Reshaping a nanobody against flagellar FliJ

The surface this nanobody covered on FliJ, a flagellar protein from Eubacteriales, was mostly helical. It combined a hydrophobic patch with charged side chains around it and a short loop near the N-terminus. All the structures and binding effects described here came from prediction, and none from laboratory measurement.

Target sequence: MKKFKFRYESVLKMRMDKEEEIKNNLAKLISKKQSLLDDLEELNKGSAQYDAYITDVMSTGTASGEFSKFESGKKYYKDHRNRIKHNIQRVDEQIRLTQEALVAAVKERKIMDKLKEKAFMEFVEAINVADEKLIEEVVNFANNKKNGE

Starting nanobody: DVQLVESGGGLVQPGGSLRLSCAYSGSISGIVAMDWYRQAPGKERELVAGILPSLYLPADSTNYADSVKGRFTISRDSAKNTVYLQMNSLKPEDTAVYYCNAIRLVGSDINDYWGQGTQVTVSS

The two are predicted to dock like this:
């Protein structure tokens, strides 16, 4: 009995593996973006607490020499916020590129699926044709045996 | 719609080399695979090598029959609309008519196109 064998099975597997690799990379990038968003939220909370502390100290009369400490703290929050935002932008660009790659990989894998489907239908048809010929041979043999009685 | 013309066949001694060419023309958009097949006298046509262009990957995908792995190389020059089969370390069992095949997919329609074939004879 003949078994169905797809002539491009190794290419299909390679394209399926590539699609899965890209999906995994995309998941890692999305997770990295979420981590950066969490860092930004935590930084904003710290910045708000620091602003409230400055406001409280100013209302109770602080020495002018403490302004340089407040400016250093504000610079820390500003610089870190900008760094996190820059990293988010970089990750967003990588996500966009990876999504485009995934769309292309899915299209190429689907082409292999269509080729495999066509090849399978041709295989089934070849079996049906062979079965029809076998039935004709059995009928012809039976008719010859009957006539030769 | 798709026209295929093979060339480069001939007579060669065992261990020799040949390079087959398949020039394709006509309605070539939608070609998703190009293959080399061969048919020895009294035998069924068999796949030798295939090349599948990729829009995403930097290199085309290729596959080979076990009997030719490491000896034959399929390649494509899209600027010349030509597919090549480099055949090295040829053996008498490689003697056959070699056919180029193209598979075209448009919408849901899949069609095969065949060249006329080129004879390769490996004999001492």
């Amino acid at each position: 009995m003949k078994k169905f064998k797809f002539r491009y099975e190794s290419v299909l597997k390679m394209r399926m593996d590539k699609e899965e690799e890209i999906k995994n990379n995309l998941a890692k990038l999305i997770s990295k973006k979420q981590s950066l968003l969490d860092d930004l939220e935590e930084l904003n909370k710290g910045s708000a607490q620091y602003d409230a502390y400055i406001t409280d100290v100013m209302s109770t009369g602080t020495a002018s020499g403490e302004f340089s400490k407040f400016e250093s703290g504000k610079k820390y929050y500003k610089d870190h916020r900008n760094r996190i935002k820059h990293n988010i932008q970089r990750v967003d660009e990588q996500i966009r590129l990876t999504q485009e790659a995934l769309v292309a990989a899915v299209k190429e894998r689907k082409i292999m699926d269509k080729l495999k489907e066509k090849a399978f239908m041709e295989f089934v048809e070849a079996i049906n044709v062979a079965d029809e010929k076998l039935i004709e041979e059995v009928v012809n043999f039976a008719n010859n045996k009957k006539n030769g009685e | 719609d798709v026209q295929l013309v093979e060339s480069g066949g001939g007579l060669v001694q065992p261990g020799g080399s040949l390079r087959l060419s398949c020039a394709y023309s006509g309605s070539i958009s939608g070609i998703v695979a190009m293959d080399w097949y061969r048919q020895a006298p009294g035998k069924e046509r068999e796949l030798v090598a295939g090349i599948l262009p990729s829009l995403y990957l930097p290199a085309d995908s290729t596959n080979y029959a076990d009997s030719v792995k490491g000896r034959f190389t399929i390649s494509r020059d899209s600027a010349k609309n030509t597919v090549y089969l480099q055949m090295n370390s040829l053996k008498p069992e490689d003697t056959a008519v070699y056919y180029c095949n193209a598979i075209r997919l448009v919408g849901s329609d899949i069609n095969d196109y065949w060249g006329q074939g080129t004879q390769v004879t490996v004999s001492s």

Residues are numbered sequentially along each chain, without an antibody numbering scheme. Edited residues always belong to the binder, and the partners they touch belong to the target. Each step was compared with the baseline, the best design up to that point.

1. Pro58→Ser in CDR2 and Ser108→Asp in CDR3 replaced residues with no steady hold on the target. The predicted effect was positive, and the pair entered the baseline. Ser58 still had no steady partner, but Asp108 formed a salt bridge with target Lys114. That charge pairing was a plausible cause, though neither edit was tested alone.

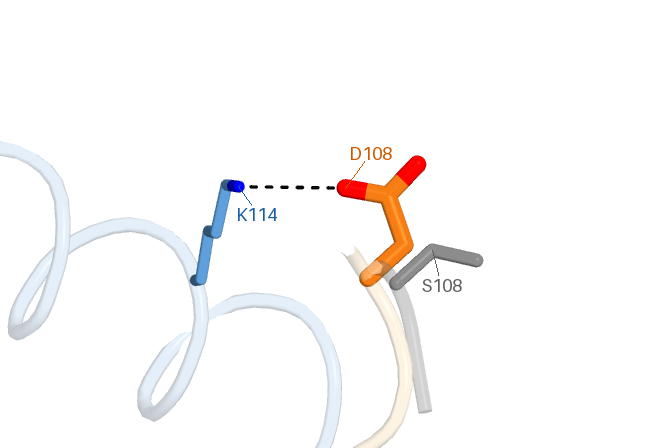
Ser108→Asp beside target Lys114, with the old side chain gray, the new one orange and the target's residues blue. Dashes in these pictures mark polar contacts in a single prediction; the discussion ignores those that don't recur across predictions.

2. Leu105→Pro and Gly107→Asn both fell in CDR3, where the leucine rested on target Ile111 and Lys114 and the glycine's backbone hydrogen-bonded to Lys114. The calculation strongly disfavored the pair and gave no reliable placement of the binder. Adding a proline and removing a glycine both restrict the backbone, so either may have distorted the loop.

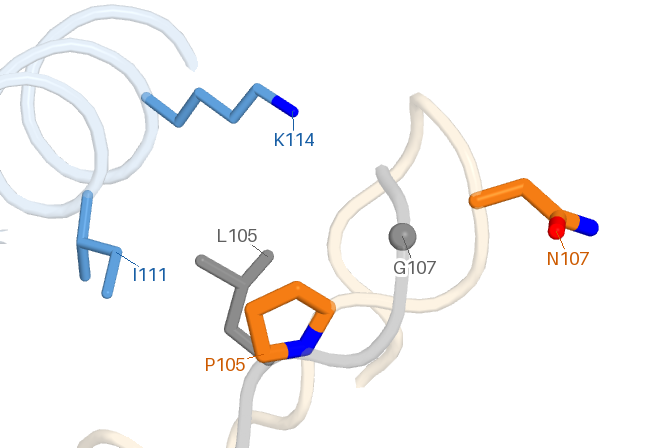
Leu105→Pro and Gly107→Asn with target Ile111 and Lys114.

3. Leu105→Ile reshaped that same leucine, while Ile110→Val shortened a CDR3 residue lying against target Lys114, Leu115 and Lys118. The pair was predicted to be tolerated, without gain, and the baseline stayed. Ile105 kept only Lys114 and Val110 only Lys118. Binder Ile103 shifted from Tyr8 to Leu115 and Lys118, perhaps compensating.

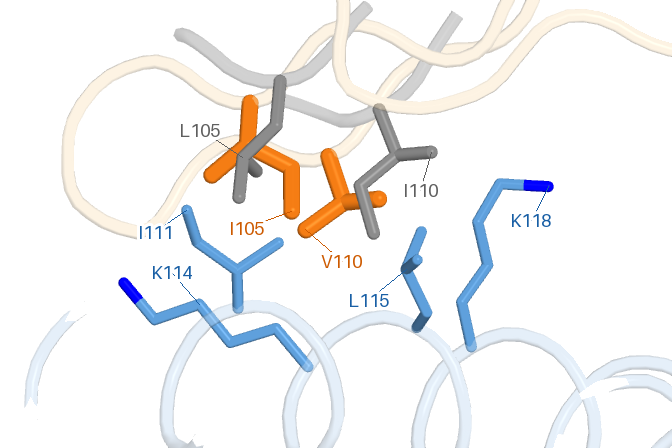
Leu105→Ile and Ile110→Val with target Ile111, Lys114, Leu115 and Lys118.

4. Leu52→Ala trimmed a CDR2 residue nestled among target Tyr8, Val11 and Met112, and Ile103→Arg put a charge where CDR3 touched Tyr8. Together they were predicted to be very damaging. No dependable complex emerged. Lost hydrophobic contact or a positive charge near a lysine-rich helix could each have been responsible.

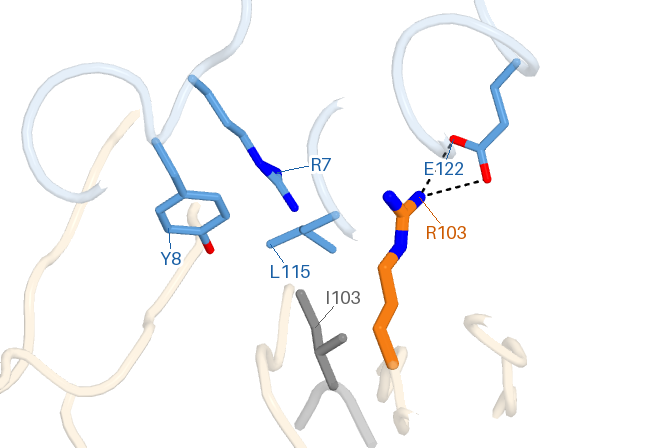
Ile103→Arg with target Arg7, Tyr8, Leu115 and Glu122.

5. Ile103→Pro altered the same Tyr8 contact, and Asp108→Val removed the acid paired with target Lys114. The predicted effect was negative. Pro103 leaned on Leu115, Val108 only grazed Lys114, and binder Leu105 lost Ile111. The missing salt bridge and a stiffer loop were both reasonable suspects.

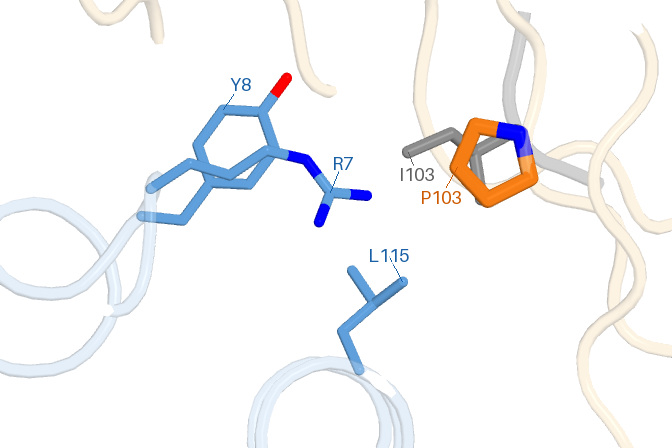
Ile103→Pro with target Arg7, Tyr8 and Leu115.

6. Val32→His changed a CDR1 residue seated against target Ile111 and Leu115. This single edit was heavily disfavored by the calculation, which could no longer position the binder with confidence. A larger, polar ring probably fitted poorly on those aliphatic side chains.

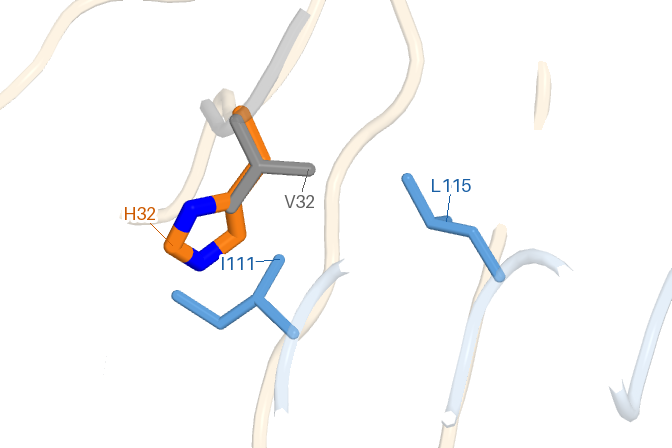
Val32→His with target Ile111 and Leu115.

7. Pro53→Tyr replaced a CDR2 residue whose backbone hydrogen-bonded to target Arg15. It was predicted to be advantageous and joined the baseline. Tyr53 kept that bond and added no contact of its own. Elsewhere, binder Tyr56 gained Lys107, Asn63 settled against Arg7 and Ile103 reached Leu115, while Ala33 and Asp35 lost Tyr8. Removing the proline may have let the loop reseat.

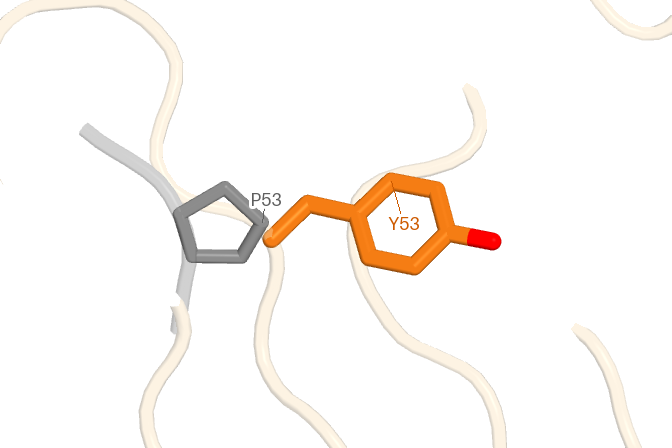
Pro53→Tyr, with no target residue near enough to be drawn.

8. Tyr56→Lys exchanged a CDR2 ring that lay along target Ala104, Lys107 and Glu108, with a backbone hydrogen bond to Glu108. The predicted effect was neutral, leaving the baseline unchanged. Lys56 merely brushed Glu108, which suggested that the ring's contacts were dispensable.

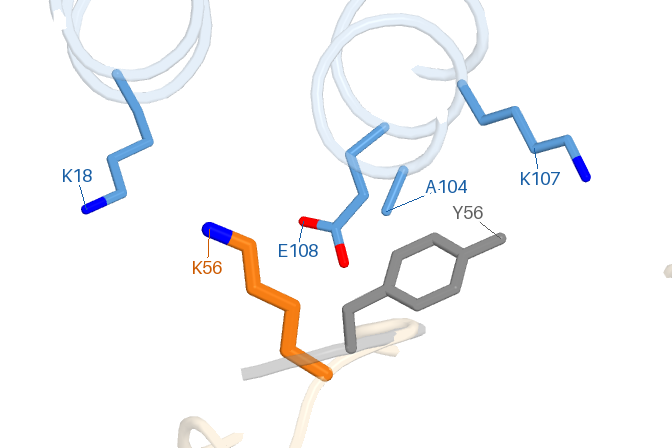
Tyr56→Lys with target Lys18, Ala104, Lys107 and Glu108.

9. Leu52→Ile changed the branching of the residue among target Tyr8, Val11 and Met112, and Ser54→Trp replaced a CDR2 hydrogen-bond partner of Glu108. The predicted effect was sharply negative, with no credible binding arrangement. The bulky tryptophan may have crowded the loop, or isoleucine may have fitted the leucine's niche badly.

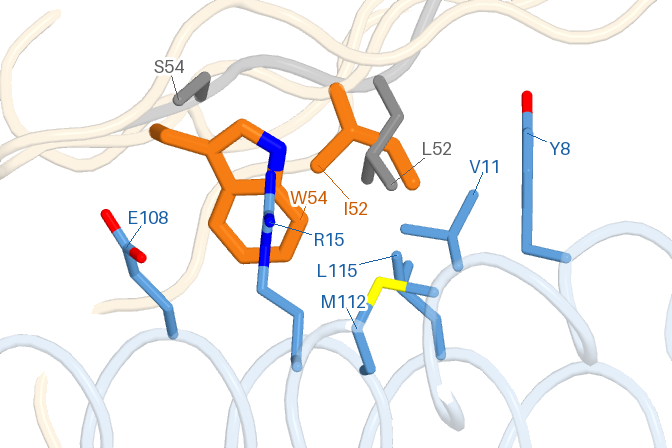
Leu52→Ile and Ser54→Trp with target Tyr8, Val11, Arg15, Glu108, Met112 and Leu115.

10. Tyr53→Gly stripped the side chain from the residue backbone-bonded to target Arg15. Asp108→Leu replaced an acid that, in this baseline, rested against Lys114. The calculation strongly disfavored the combination and left the binder's position uncertain. A floppier CDR2 or the loss of charge complementarity could have explained it.

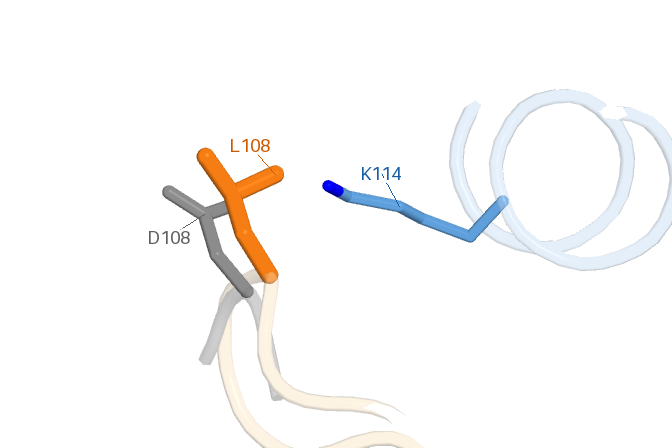
Asp108→Leu with target Lys114, the variant overlaid on the earlier design's pose.

11. Ile110→Val, this time alone, shortened the side chain spanning target Lys114, Leu115 and Lys118. It was predicted to be damaging. Val110 kept both lysines but lost Leu115, and new bonds from binder Ser58 to Glu108 and Asp108 to Lys114 did not make up the difference. Reaching Leu115 seemed useful, although the different baseline and accompanying edit in step 3 had apparently masked that loss.

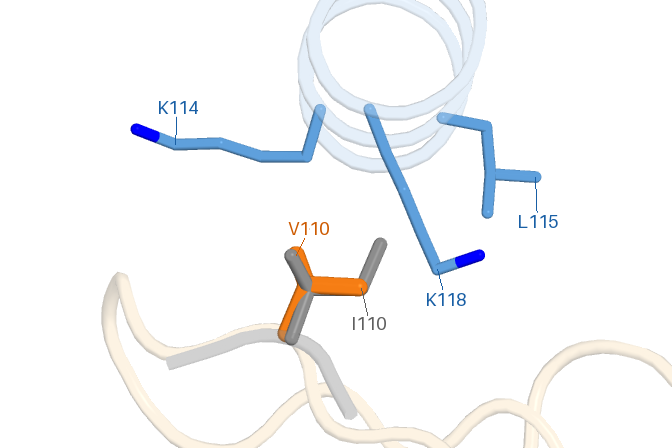
Ile110→Val with target Lys114, Leu115 and Lys118.

12. Asp112→Trp replaced a CDR3 acid that formed a salt bridge with target Lys118 while sitting near the like-charged Glu122. The predicted effect was strongly negative. Trp112 lay against Lys118 without the bridge, and binder Val32 lost Leu115, Asn63 lost Arg7 and Ile103 lost Lys118. The charge pair was probably worth more than relief from repulsion, and the ring's bulk may have added strain.

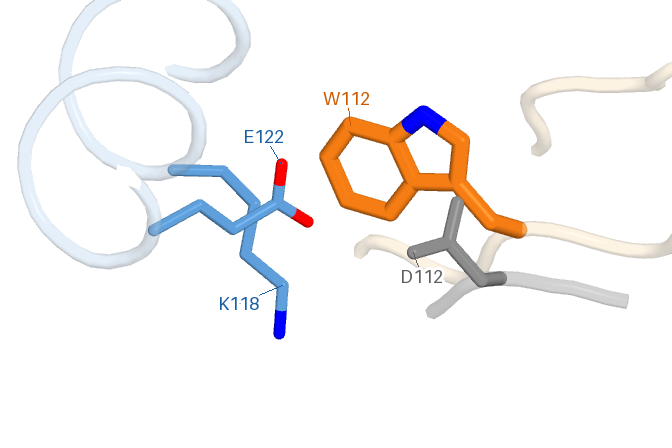
Asp112→Trp with target Lys118 and Glu122.

13. Leu55→Tyr and Tyr56→Glu changed CDR2 neighbors whose backbones both bonded to target Glu108. The leucine also touched Ile111, and the tyrosine covered Ala104 and Lys107. The calculation neither favored nor disfavored them, so the baseline stood. Tyr55 made only slight contact with Glu108, while Glu56 retained Ala104 and the backbone bond. This stretch appeared permissive about side chains.

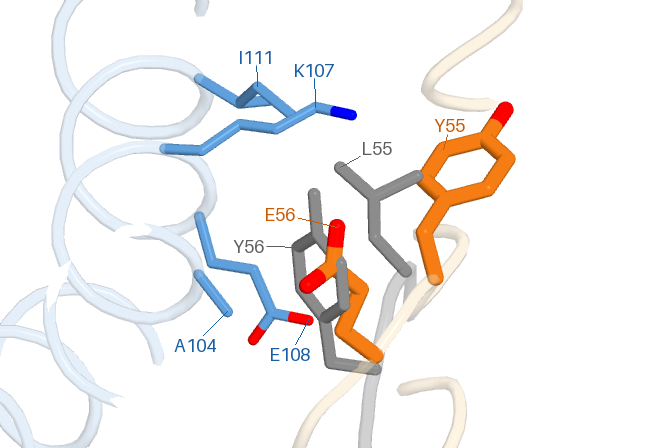
Leu55→Tyr and Tyr56→Glu with target Ala104, Lys107, Glu108 and Ile111.

14. Ser54→Tyr enlarged the serine bonded to target Glu108, and Tyr56→Phe took the hydroxyl off the ring lying along Ala104, Lys107 and Glu108. This pair was disfavored by the calculation. Phe56 preserved the old contacts, but Tyr54 found no steady partner and binder Leu55 lost its backbone bond to Glu108. Bulk at position 54 was therefore the likelier problem.

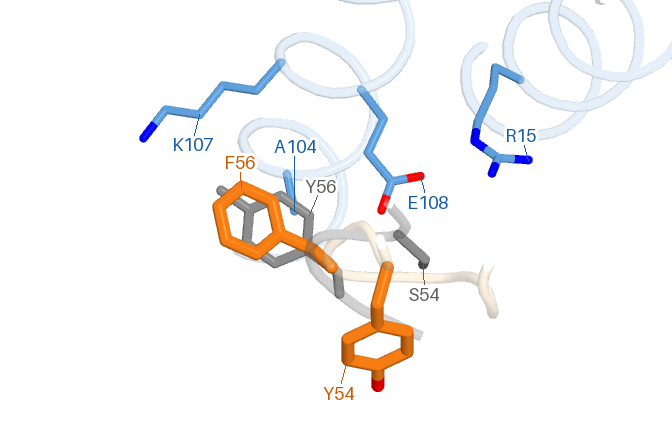
Ser54→Tyr and Tyr56→Phe with target Arg15, Ala104, Lys107 and Glu108.

15. Gly50→Asp added an acid where CDR2 just skimmed target Arg7 and Tyr8, and Tyr56→His swapped the ring beside Ala104, Lys107 and Glu108. The edits were predicted to be highly damaging. Yet Asp50 formed a salt bridge with Arg7 and a hydrogen bond with Tyr8, and His56 kept Ala104 and its backbone bond. Binder Asn63 lost its packing against Arg7 and Tyr8, and Ile110 lost Lys114, so the new acid may have displaced more useful contacts.

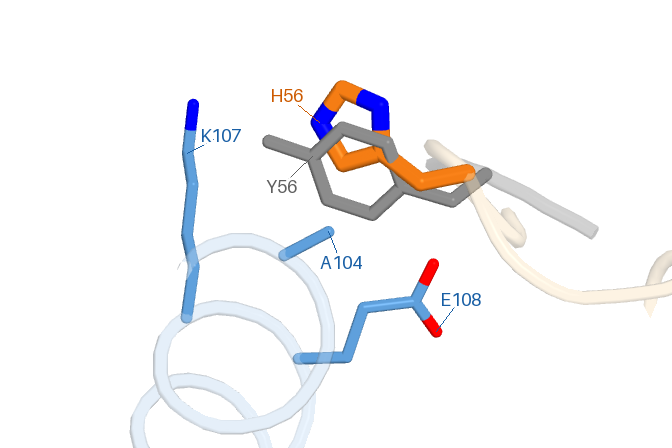
Tyr56→His with target Ala104, Lys107 and Glu108.

16. Asp108→Trp and Ile110→Phe put aromatic rings in CDR3, replacing the acid against target Lys114 and the isoleucine across Lys114, Leu115 and Lys118. The predicted effect was severely negative, and no trustworthy complex was modelled. The rings may have been too large to lie along the helix, and a complementary charge was also gone.

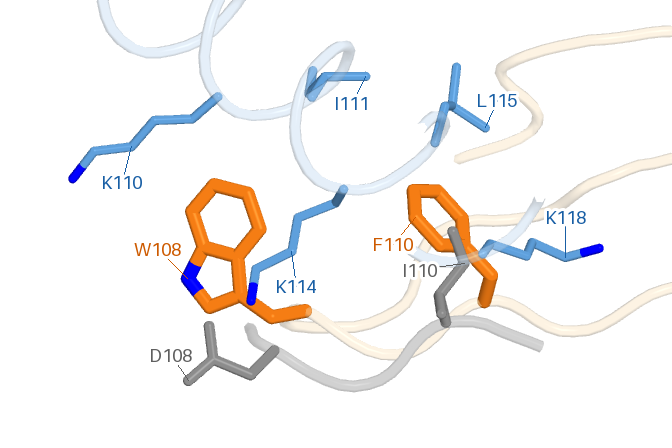
Asp108→Trp and Ile110→Phe with target Lys110, Ile111, Lys114, Leu115 and Lys118.

17. Asp35→Gln in CDR1 and Asp112→Tyr in CDR3 removed the acids that formed salt bridges with target Arg7 and Lys118, respectively. The calculation weighed heavily against the pair and settled on no convincing placement. An aromatic residue at 112 had already fared badly, so the cost of losing Asp35 could not be separated out.

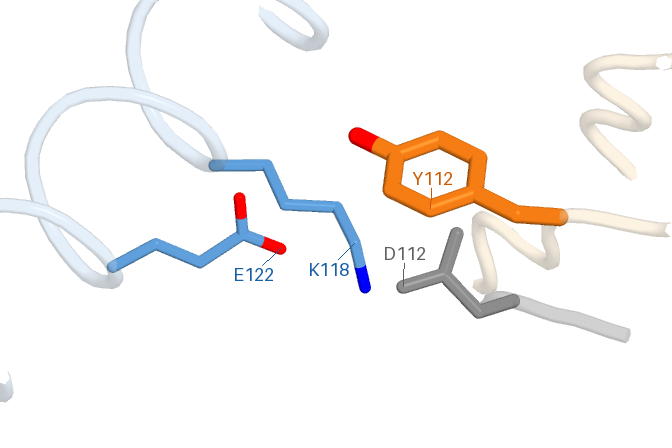
Asp112→Tyr with target Lys118 and Glu122.

18. Ser54→Gly removed the hydroxyl bonded to target Glu108, and Tyr56→Lys again replaced the ring along Ala104, Lys107 and Glu108. The calculation favored the pair, which became the baseline. Gly54 lightly touched Arg15, and Lys56 held Ala104 and the backbone bond to Glu108. Binder Leu55 lost its own backbone bond, but Leu57 settled against Glu108, and Ser58 hydrogen-bonded to Arg15 and Glu108. Because Lys56 alone had been neutral, the glycine probably enabled this rearrangement, by itself or together with the lysine.

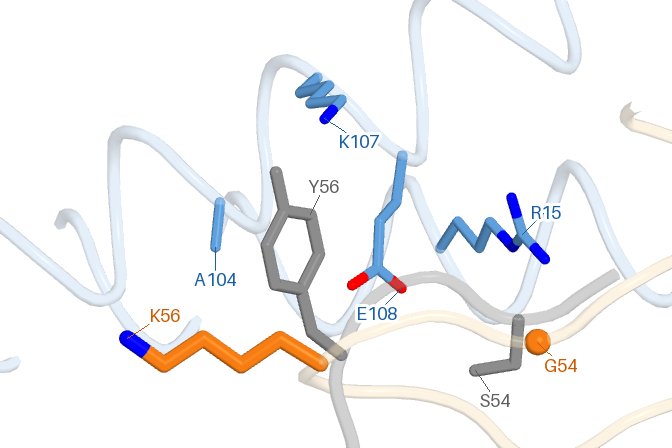
Ser54→Gly and Tyr56→Lys with target Arg15, Ala104, Lys107 and Glu108.

That design was the best overall, carrying Pro53→Tyr, Ser54→Gly, Tyr56→Lys, Pro58→Ser and Ser108→Asp. It was predicted to be far better than the start, though its modelled interface was only moderately confident.

Final nanobody: DVQLVESGGGLVQPGGSLRLSCAYSGSISGIVAMDWYRQAPGKERELVAGILYGLKLSADSTNYADSVKGRFTISRDSAKNTVYLQMNSLKPEDTAVYYCNAIRLVGDDINDYWGQGTQVTVSS

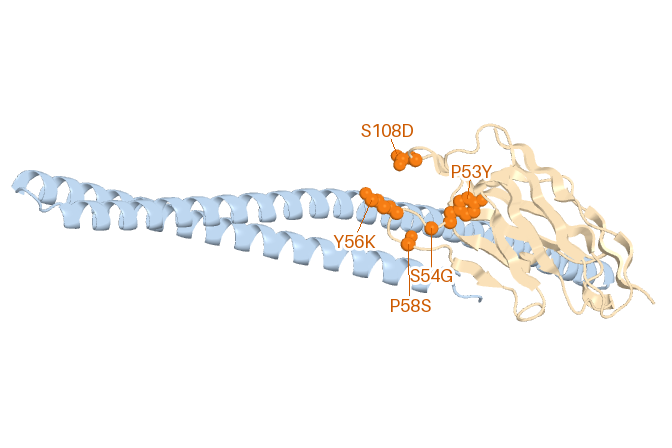
The whole final complex, with the target pale blue, the binder pale orange and side chains that differ from the start as orange spheres.

For this target, the predictions favored aliphatic side chains of well-matched size on the hydrophobic patch: binder Val32 against Ile111 and Leu115, Leu52 among Tyr8, Val11 and Met112, and Ile103, Leu105 and Ile110 along the helix from Ile111 to Lys118. Around that patch they favored acids facing the target's basic residues, with binder Asp35 at Arg7, Asp108 at Lys114 and Asp112 at Lys118. Single edits supported Val32, Ile110 and Asp112, while the others rested on paired edits and modelled contacts.

In CDR2, the predictions favored tyrosine over proline at 53 and a small residue at 54, with the loop offering hydrogen bonds to target Arg15 and Glu108. Position 56 accepted varied side chains. The changes to avoid, by these calculations, were a polar ring at 32, shortening Ile110 and trading away Asp112. Less certainly, they also argued against an acid at 50, bulk at 54, and prolines, aromatic rings or a hydrophobic replacement for Asp108 in the contacting part of CDR3.